# Side-chain swaps in a minibinder against S-adenosylmethionine decarboxylase

The target was a bacterial S-adenosylmethionine decarboxylase proenzyme, the precursor of an enzyme of polyamine synthesis. Its site comprised a strand running from S111 to S119 and a neighbouring helix bearing D98, W99, K102, I105 and L106, numbered along the sequence below.

In the starting 67-residue binder, the third strand paired with the target strand through backbone hydrogen bonds, and the first helix lay against the target helix. All structures and outcomes described here came from computation, and none was measured experimentally. Each step was built on, and compared with, the best design so far, called the template.

Target sequence: MNRDPLFECEIKLGTHIIVDAWGCPQNLLNDKETIAYITREAVRVSGATLINLCVHRFSPHGITATATLAESHLAIHTWPEHGYLGMDLFFCGAGAPDWAAKYVILTSEASTIEIRELSRGMLPIR

Starting binder: MVEVMSIEDIMRMMSEVSDKLKPGESFRKVAKTPGGKNYLFDFIKIDKDENVIIIRVITDEEAEELQ

Predicted starting complex, target first:
Amino acid sequence: MNRDPLFECEIKLGTHIIVDAWGCPQNLLNDKETIAYITREAVRVSGATLINLCVHRFSPHGITATATLAESHLAIHTWPEHGYLGMDLFFCGAGAPDWAAKYVILTSEASTIEIRELSRGMLPIR
Amino acid sequence: MVEVMSIEDIMRMMSEVSDKLKPGESFRKVAKTPGGKNYLFDFIKIDKDENVIIIRVITDEEAEELQ
């Protein structure tokens, strides 16, 4: 019985960056205008092309910002009551997606942050 | 003494370290902003497809001990 080996791929279709940020100021996390500004600037510094930005503030607190990009997406979710900001960025184009993540991290004023970067859509090298 | 770095320099340093690490390697660095806030960075390259950065705000005393 012949089994084809699963080749490790050096070509990827996208990069997924996932951020958990804790200890953020509650007022920052619940300010819709501030979160919208941070999101737009993160897109700009990454070199991505913004197609649409939706920002929604929940009652009694919390904000979700979702940005549709030509290069896929950036989303931010906040839990002001826990001092928490979650972000994910899927990027499949040219640019600097890590700069978007770093911008959000450094402007969130978090005291503890974990960033994971994952390769997605791995293709076999022929 | 802990190196003072602009926010832009910190962002550049994070990219440069992440680009240089090989699978199974890690690197730790302390940096201070002009506003006086100290950051401890732990860079971890899990494998070729995954890397992790852990960032904590630390005290002046902790930053000097980790130099």
């Amino acid at each position: 019985m012949n089994r084809d080996p699963l080749f490790e791929c050096e070509i990827k279709l996208g990069t997924h960056i996932i951020v958990d940020a804790w200890g953020c100021p509650q007022n920052l996390l619940n300010d819709k205008e501030t979160i919208a500004y941070i999101t737009r600037e993160a897109v700009r510094v990454s070199g991505a092309t913004l197609i649409n930005l939706c920002v929604h503030r929940f009652s009694p607190h919390g904000i979700t910002a979702t940005a549709t990009l030509a290069e896929s997406h950036l989303a931010i979710h906040t839990w002001p009551e826990h001092g928490y900001l979650g972000m994910d960025l899927f990027f499949c184009g040219a640019g600097a997606p890590d700069w978007a993540a770093k911008y959000v991290i450094l402007t969130s004023e978090a005291s503890t942050i974990e960033i994971r970067e994952l390769s997605r859509g791995m293709l076999p090298i022929r | 003494m802990v190196e003072v770095m602009s926010i832009e320099d910190i962002m550049r340093m994070m990219s440069e370290v992440s680009d240089k690490l090989k699978p199974g390697e890690s690197f730790r660095k302390v940096a201070k902003t002009p506003g006086g806030k100290n950051y401890l960075f732990d860079f971890i390259k899990i494998d070729k497809d995954e890397n992790v950065i852990i960032i904590r705000v630390i005290t002046d005393e902790e930053a000097e001990e980790l130099q």

## Step 1: Y39L

Y39, in the binder's second strand, had no persistent contact with the target. Swapping it for leucine left the ranking essentially unchanged, and the starting design remained the template. L39 also made no lasting contact, suggesting that another large hydrophobic residue could stand in for the ring.

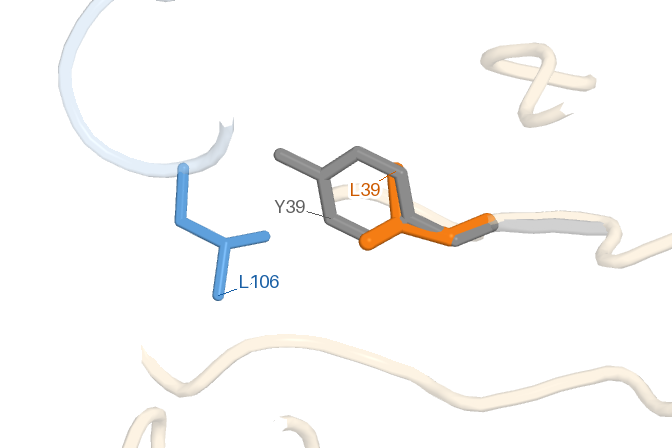
Y39L near target L106, with the old side chain in gray, the new one in orange and target residues in blue, as in all close-ups. Each close-up shows one of several predicted models, with close polar atoms joined by dashes; the text follows the consensus of the predictions, so the two can differ.

## Step 2: E8G and I53E

Binder E8, in the first helix, only grazed target W99, while I53, in the third strand, rested against target I115 and hydrogen-bonded to its backbone. The double swap ranked worse and was dropped. G8 and E53 retained those contacts. Glycine may have loosened the helix, or a carboxylate may have suited the nonpolar I115 poorly, but the two effects were not separated.

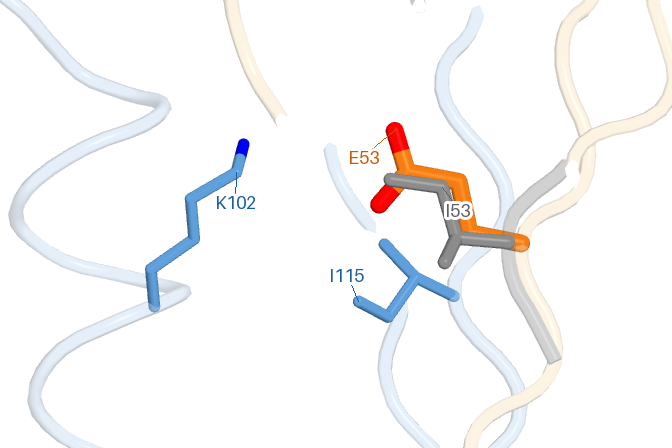
I53E with target K102 and I115.

## Step 3: I55Y

Binder I55, in the third strand, met target I113 through both side-chain packing and backbone hydrogen bonding. With tyrosine here, the modelled interaction became much weaker, so isoleucine was kept. Y55 preserved the pairing and also reached target I105. The ring and its hydroxyl probably fitted poorly in the hydrophobic space between the target's strand and helix.

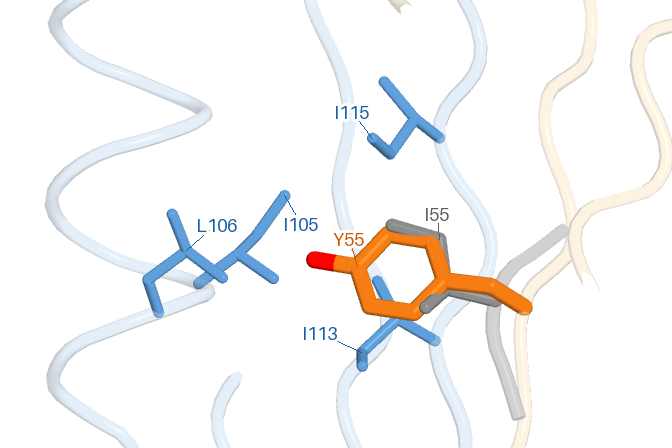
I55Y among target I105, L106, I113 and I115.

## Step 4: D49P

D49, in the loop leading into the binder's third strand, lay against target S119 and formed a backbone hydrogen bond with it. The proline variant ranked far worse and was discarded. P49 merely brushed target E117 and S119, and the bond was gone. Proline lacks an amide hydrogen and restricts the backbone, either of which could have undone this end of the pairing.

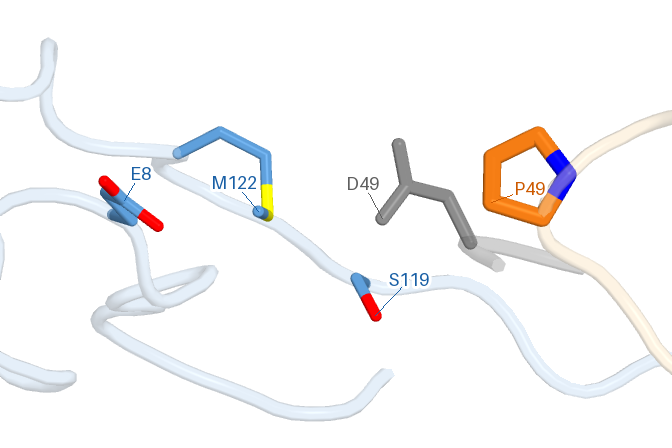
D49P with target E8, S119 and M122.

## Step 5: D49N and I54L

Binder D49 was paired with target S119, and I54, in the third strand, had only marginal contact with target I113 and E114. Together the swaps strengthened the modelled interaction, and both entered the template. N49 kept the backbone bond to S119, while L54 settled against E114. Removing a negative charge near an acidic stretch of the target may have helped, as may the new packing, but neither swap was tested alone.

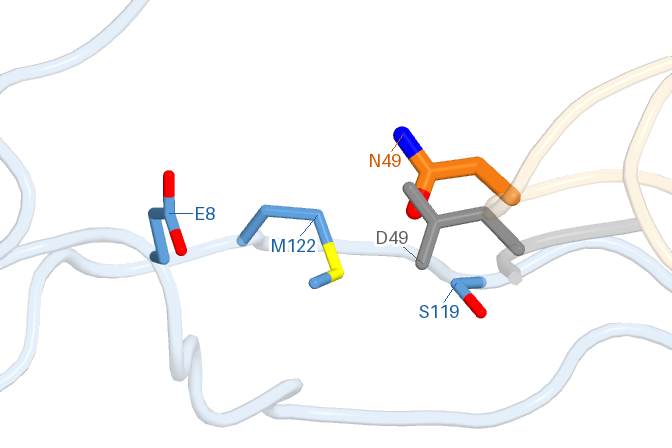
D49N with target E8, S119 and M122.

## Step 6: I7A and V57K

I7, in the binder's first helix, leaned on target L106. V57, in the third strand, touched target S111 and hydrogen-bonded to its backbone. This pair ranked about level with the template and was not adopted. A7 largely lost touch with L106, whereas K57 maintained the S111 contacts. Both swaps may have been tolerated, although opposing effects could have cancelled.

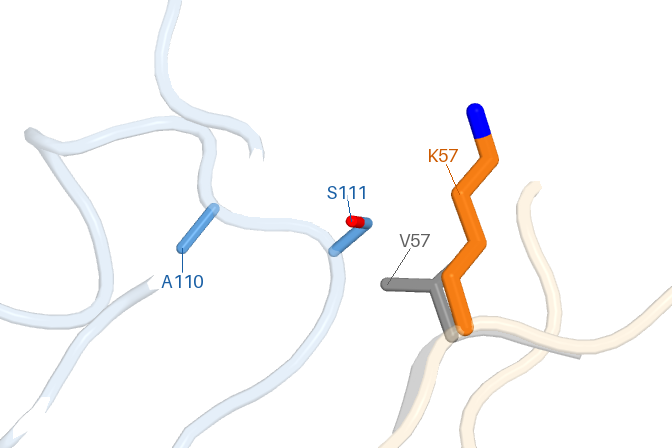
V57K beside target A110 and S111.

## Step 7: V57Y

Binder V57, the partner of target S111, was next swapped for tyrosine. The modelled interaction weakened, and the template stayed as it was. Y57 made the same contacts as valine, so these did not explain the loss. A rigid ring may have been harder to accommodate here than valine or a flexible lysine.

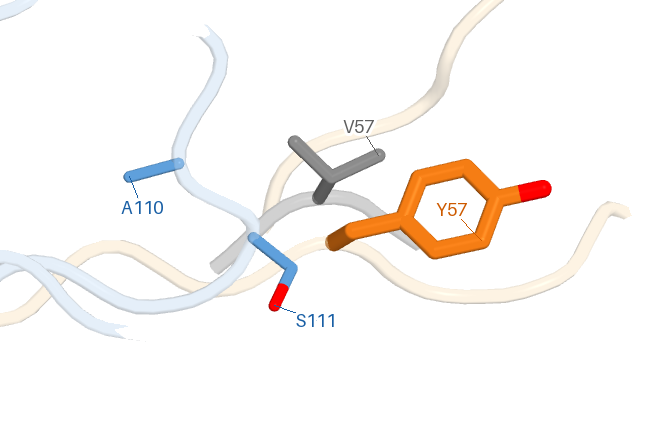
V57Y beside target A110 and S111.

## Step 8: Y39E

Binder Y39, still without a stable target contact, was replaced by glutamate. The design ranked far worse and was set aside. E39 did not engage the target either, and binder E50 lost its contact with target R116. Since leucine had been tolerated, position 39 may have needed a mostly nonpolar side chain to support the binder's fold.

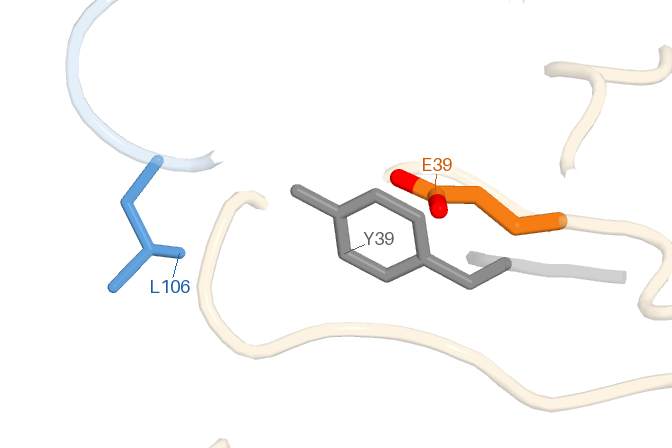
Y39E near target L106.

## Step 9: I53Y

Binder I53 sat against target I115 in the middle of the paired strands. Tyrosine gave a weaker modelled interaction and was not retained. Y53 kept the I115 contacts, and both it and binder N51 gained hydrogen bonds to target E117. However, binder S15 lost its bonds to target D98 and K102, and binder E50 left target R116. In this template, making room for the ring may have cost more than the new bonds returned.

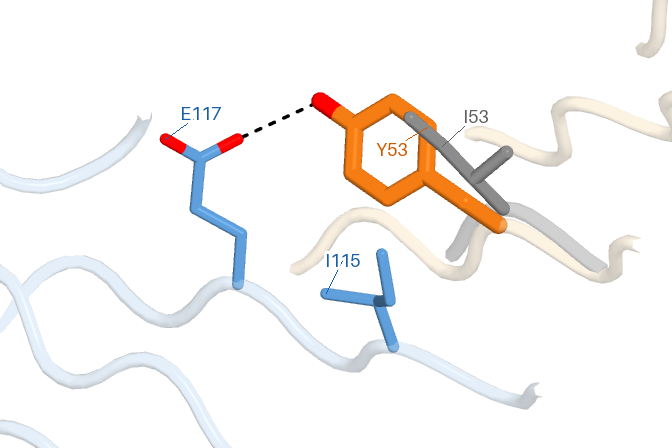
I53Y with target I115 and E117.

## Step 10: R56H

R56, in the binder's third strand, made only glancing contact with target S111 and T112. Histidine made no appreciable difference to the ranking, so arginine stayed. H56 nestled against T112, but this extra contact apparently added little.

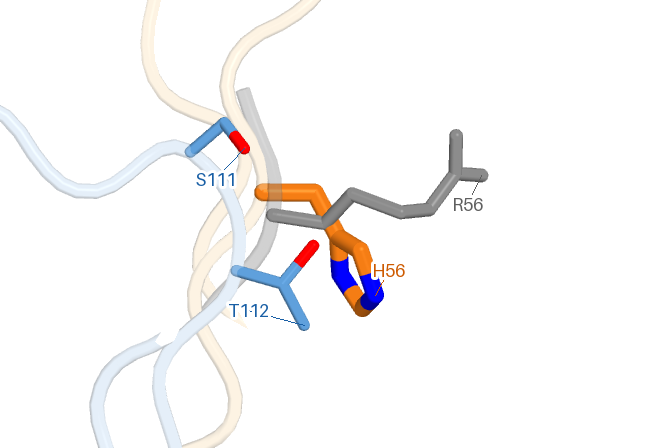
R56H with target S111 and T112.

## Step 11: L54M

Binder L54 lay against target E114. The modelled interaction was about as strong with methionine, and leucine remained in the template. M54 only skimmed target I113 and E114, which suggested that close packing at this position was not essential.

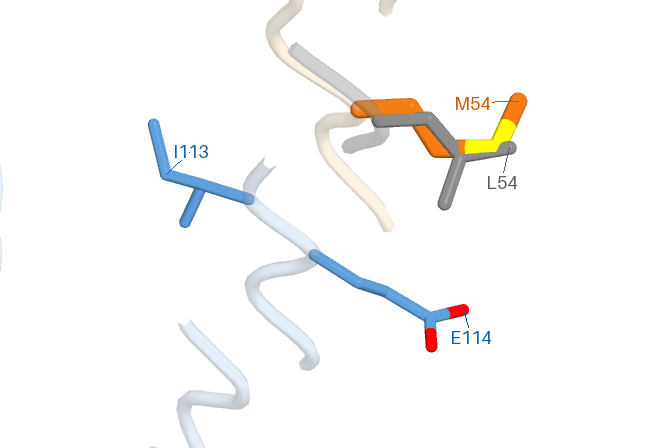
L54M with target I113 and E114.

## Step 12: D9E

D9, in the binder's first helix, had no sustained contact with the target. Glutamate left the ranking much the same and was not carried forward. The longer side chain likewise stayed clear of the target, consistent with a charge-preserving swap away from the interface.

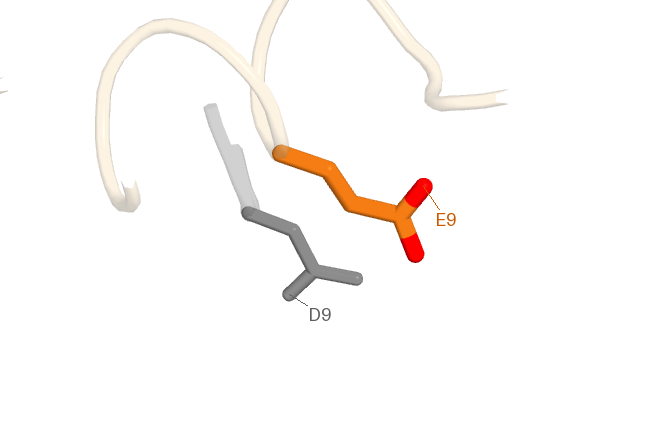
D9E, with no target residue near enough to be drawn.

## Step 13: K48F

K48, in the loop before the binder's third strand, formed a salt bridge with target E10. The phenylalanine variant ranked about the same, and the template was unchanged. F48 gave up the salt bridge and rested against target F7 instead. Aromatic packing may have replaced an ionic contact of similar worth, or neither may have mattered much.

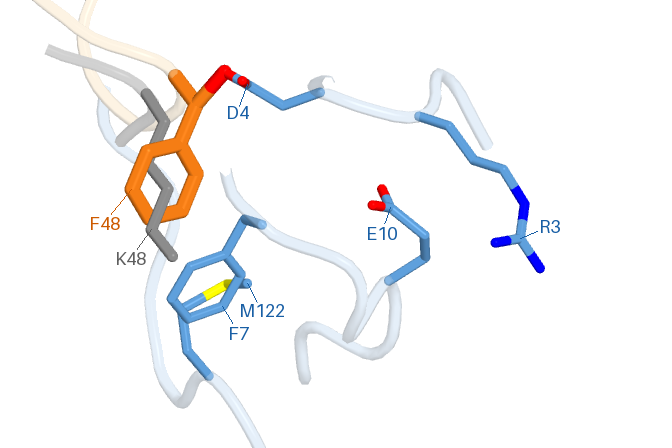
K48F with target R3, D4, F7, E10 and M122.

## Step 14: M14V and I55W

M14, in the binder's first helix, touched target K102, and binder I55 was paired with target I113. The modelled interaction was far weaker with these swaps, and neither was kept. V14 still met K102, while W55 held the pairing and spread across target K102, I105, I113 and I115. Binder S15 lost its bond to K102, and binder E50 its contact with target R116. Crowding by tryptophan would agree with step 3, although M14V could also have contributed.

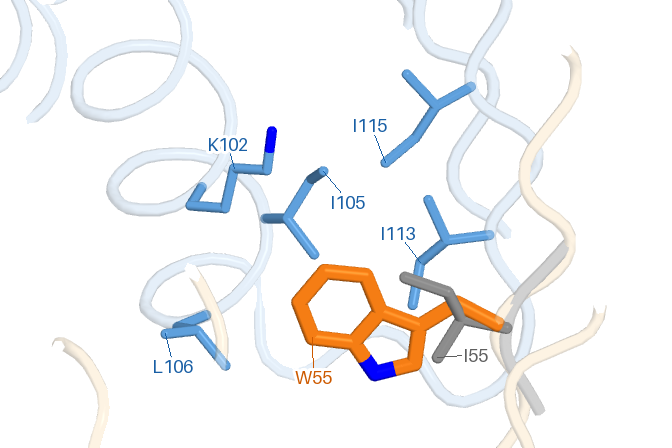
I55W among target K102, I105, L106, I113 and I115.

## Step 15: M11P

M11, in the binder's first helix, lay against target W99 and K102, with a hydrogen bond from its backbone to K102. The proline variant ranked better and became the template. P11 contacted target D98, W99 and K102. Binder I10 now reached K102, binder M14 shifted from K102 to D98, and binder S15 lost its hydrogen bonds to both. Proline usually disturbs helices, but here its compact ring may have let the helix settle more favorably against the target.

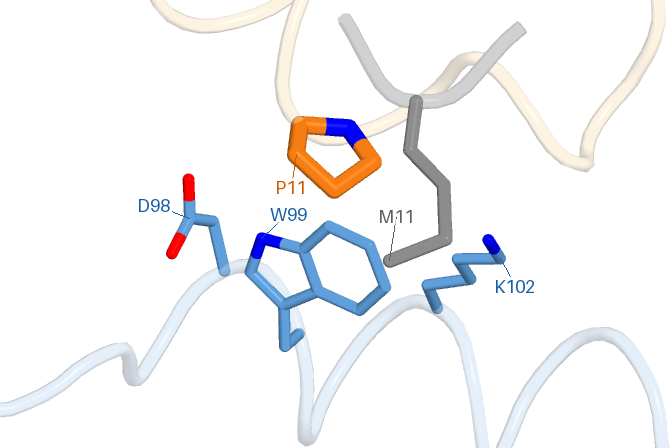
M11P with target D98, W99 and K102.

## Step 16: V57A

Binder V57, still paired with target S111, was shortened to alanine. This strengthened the modelled interaction, and A57 joined the template. The S111 contacts persisted, and binder Y39 gained a hydrogen bond to the backbone of target A110. The smaller side chain may have allowed a closer approach, consistent with the cost of tyrosine in step 7, although lysine had apparently been accommodated.

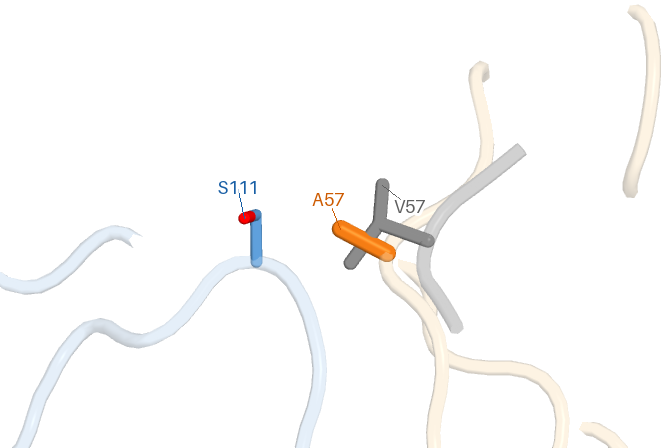
V57A beside target S111.

## Step 17: S18P

S18, further along the binder's first helix, was in slight contact with target E117. Proline ranked far worse and was rejected. P18 had no lasting target contact. Binder I7, E8 and V52 gained contacts with target K102, W99 and R116, respectively, but the binder's E8 lost a salt bridge to K102, its I10 left target I105, and its Y39 lost the bond to target A110. A second proline may have distorted the helix and shifted the interface.

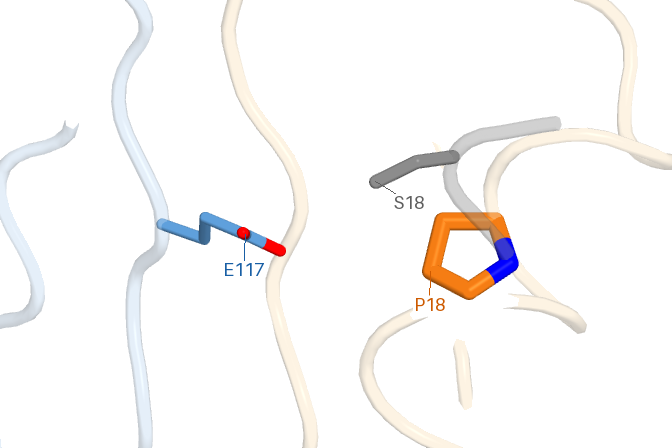
S18P near target E117.

## Step 18: I53Y

Binder I53, the partner of target I115, was again swapped for tyrosine, now alongside P11 and A57. The modelled interaction held roughly steady, and isoleucine was retained. Y53 kept the I115 contacts and both touched and hydrogen-bonded to target E117, while binder I55 reached I115. The S15 bonds lost in step 9 were already absent from this template, which may explain why the ring no longer carried a clear cost.

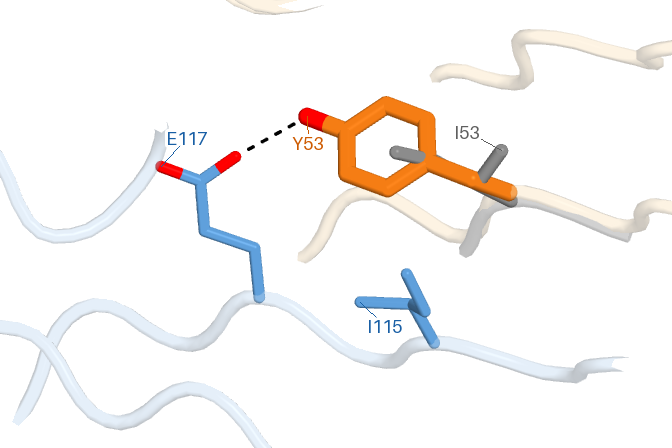
I53Y with target I115 and E117.

## The final design

The best design was the template from step 16, carrying M11P, D49N, I54L and V57A. It ranked far better than the starting binder, and its interface was predicted with confidence.

Final binder: MVEVMSIEDIPRMMSEVSDKLKPGESFRKVAKTPGGKNYLFDFIKIDKNENVILIRAITDEEAEELQ

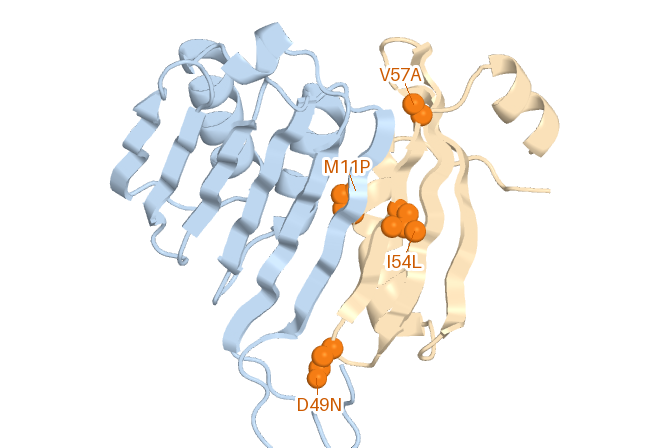
The final complex, with the target in pale blue, the binder in pale orange and side chains that differ from the start as orange spheres.

## What the predictions favored

The predictions favored a continuous strand pairing, with binder positions 49, 51, 53, 55 and 57 hydrogen-bonded to the backbone of target S119, E117, I115, I113 and S111, respectively. Position 49 suited a residue that preserved this bond, such as asparagine, and position 57 did best with a small alanine. Isoleucine was unsurpassed at 53 and 55, facing the target's own isoleucines. Positions 48, 54 and 56 accepted the alternatives tried.

Against the target helix, the preferred arrangement was largely nonpolar. Binder I7, I10, P11 and M14 together covered target D98, W99, A101, K102, I105 and L106, and binder E8 added a salt bridge to K102. Binder position 39 favored a large, mostly nonpolar residue, with tyrosine also able to bond to target A110.

The predictions argued against aromatic rings at binder positions 55 and 57, glutamate at 39, and proline at 18 or 49. Tyrosine at 53 was at best neutral, and E8G with I53E was unfavorable as a pair. Additional contacts did not reliably strengthen the modelled interaction, which appeared to depend more on side chains that fitted without disturbing the strand pairing or the helix.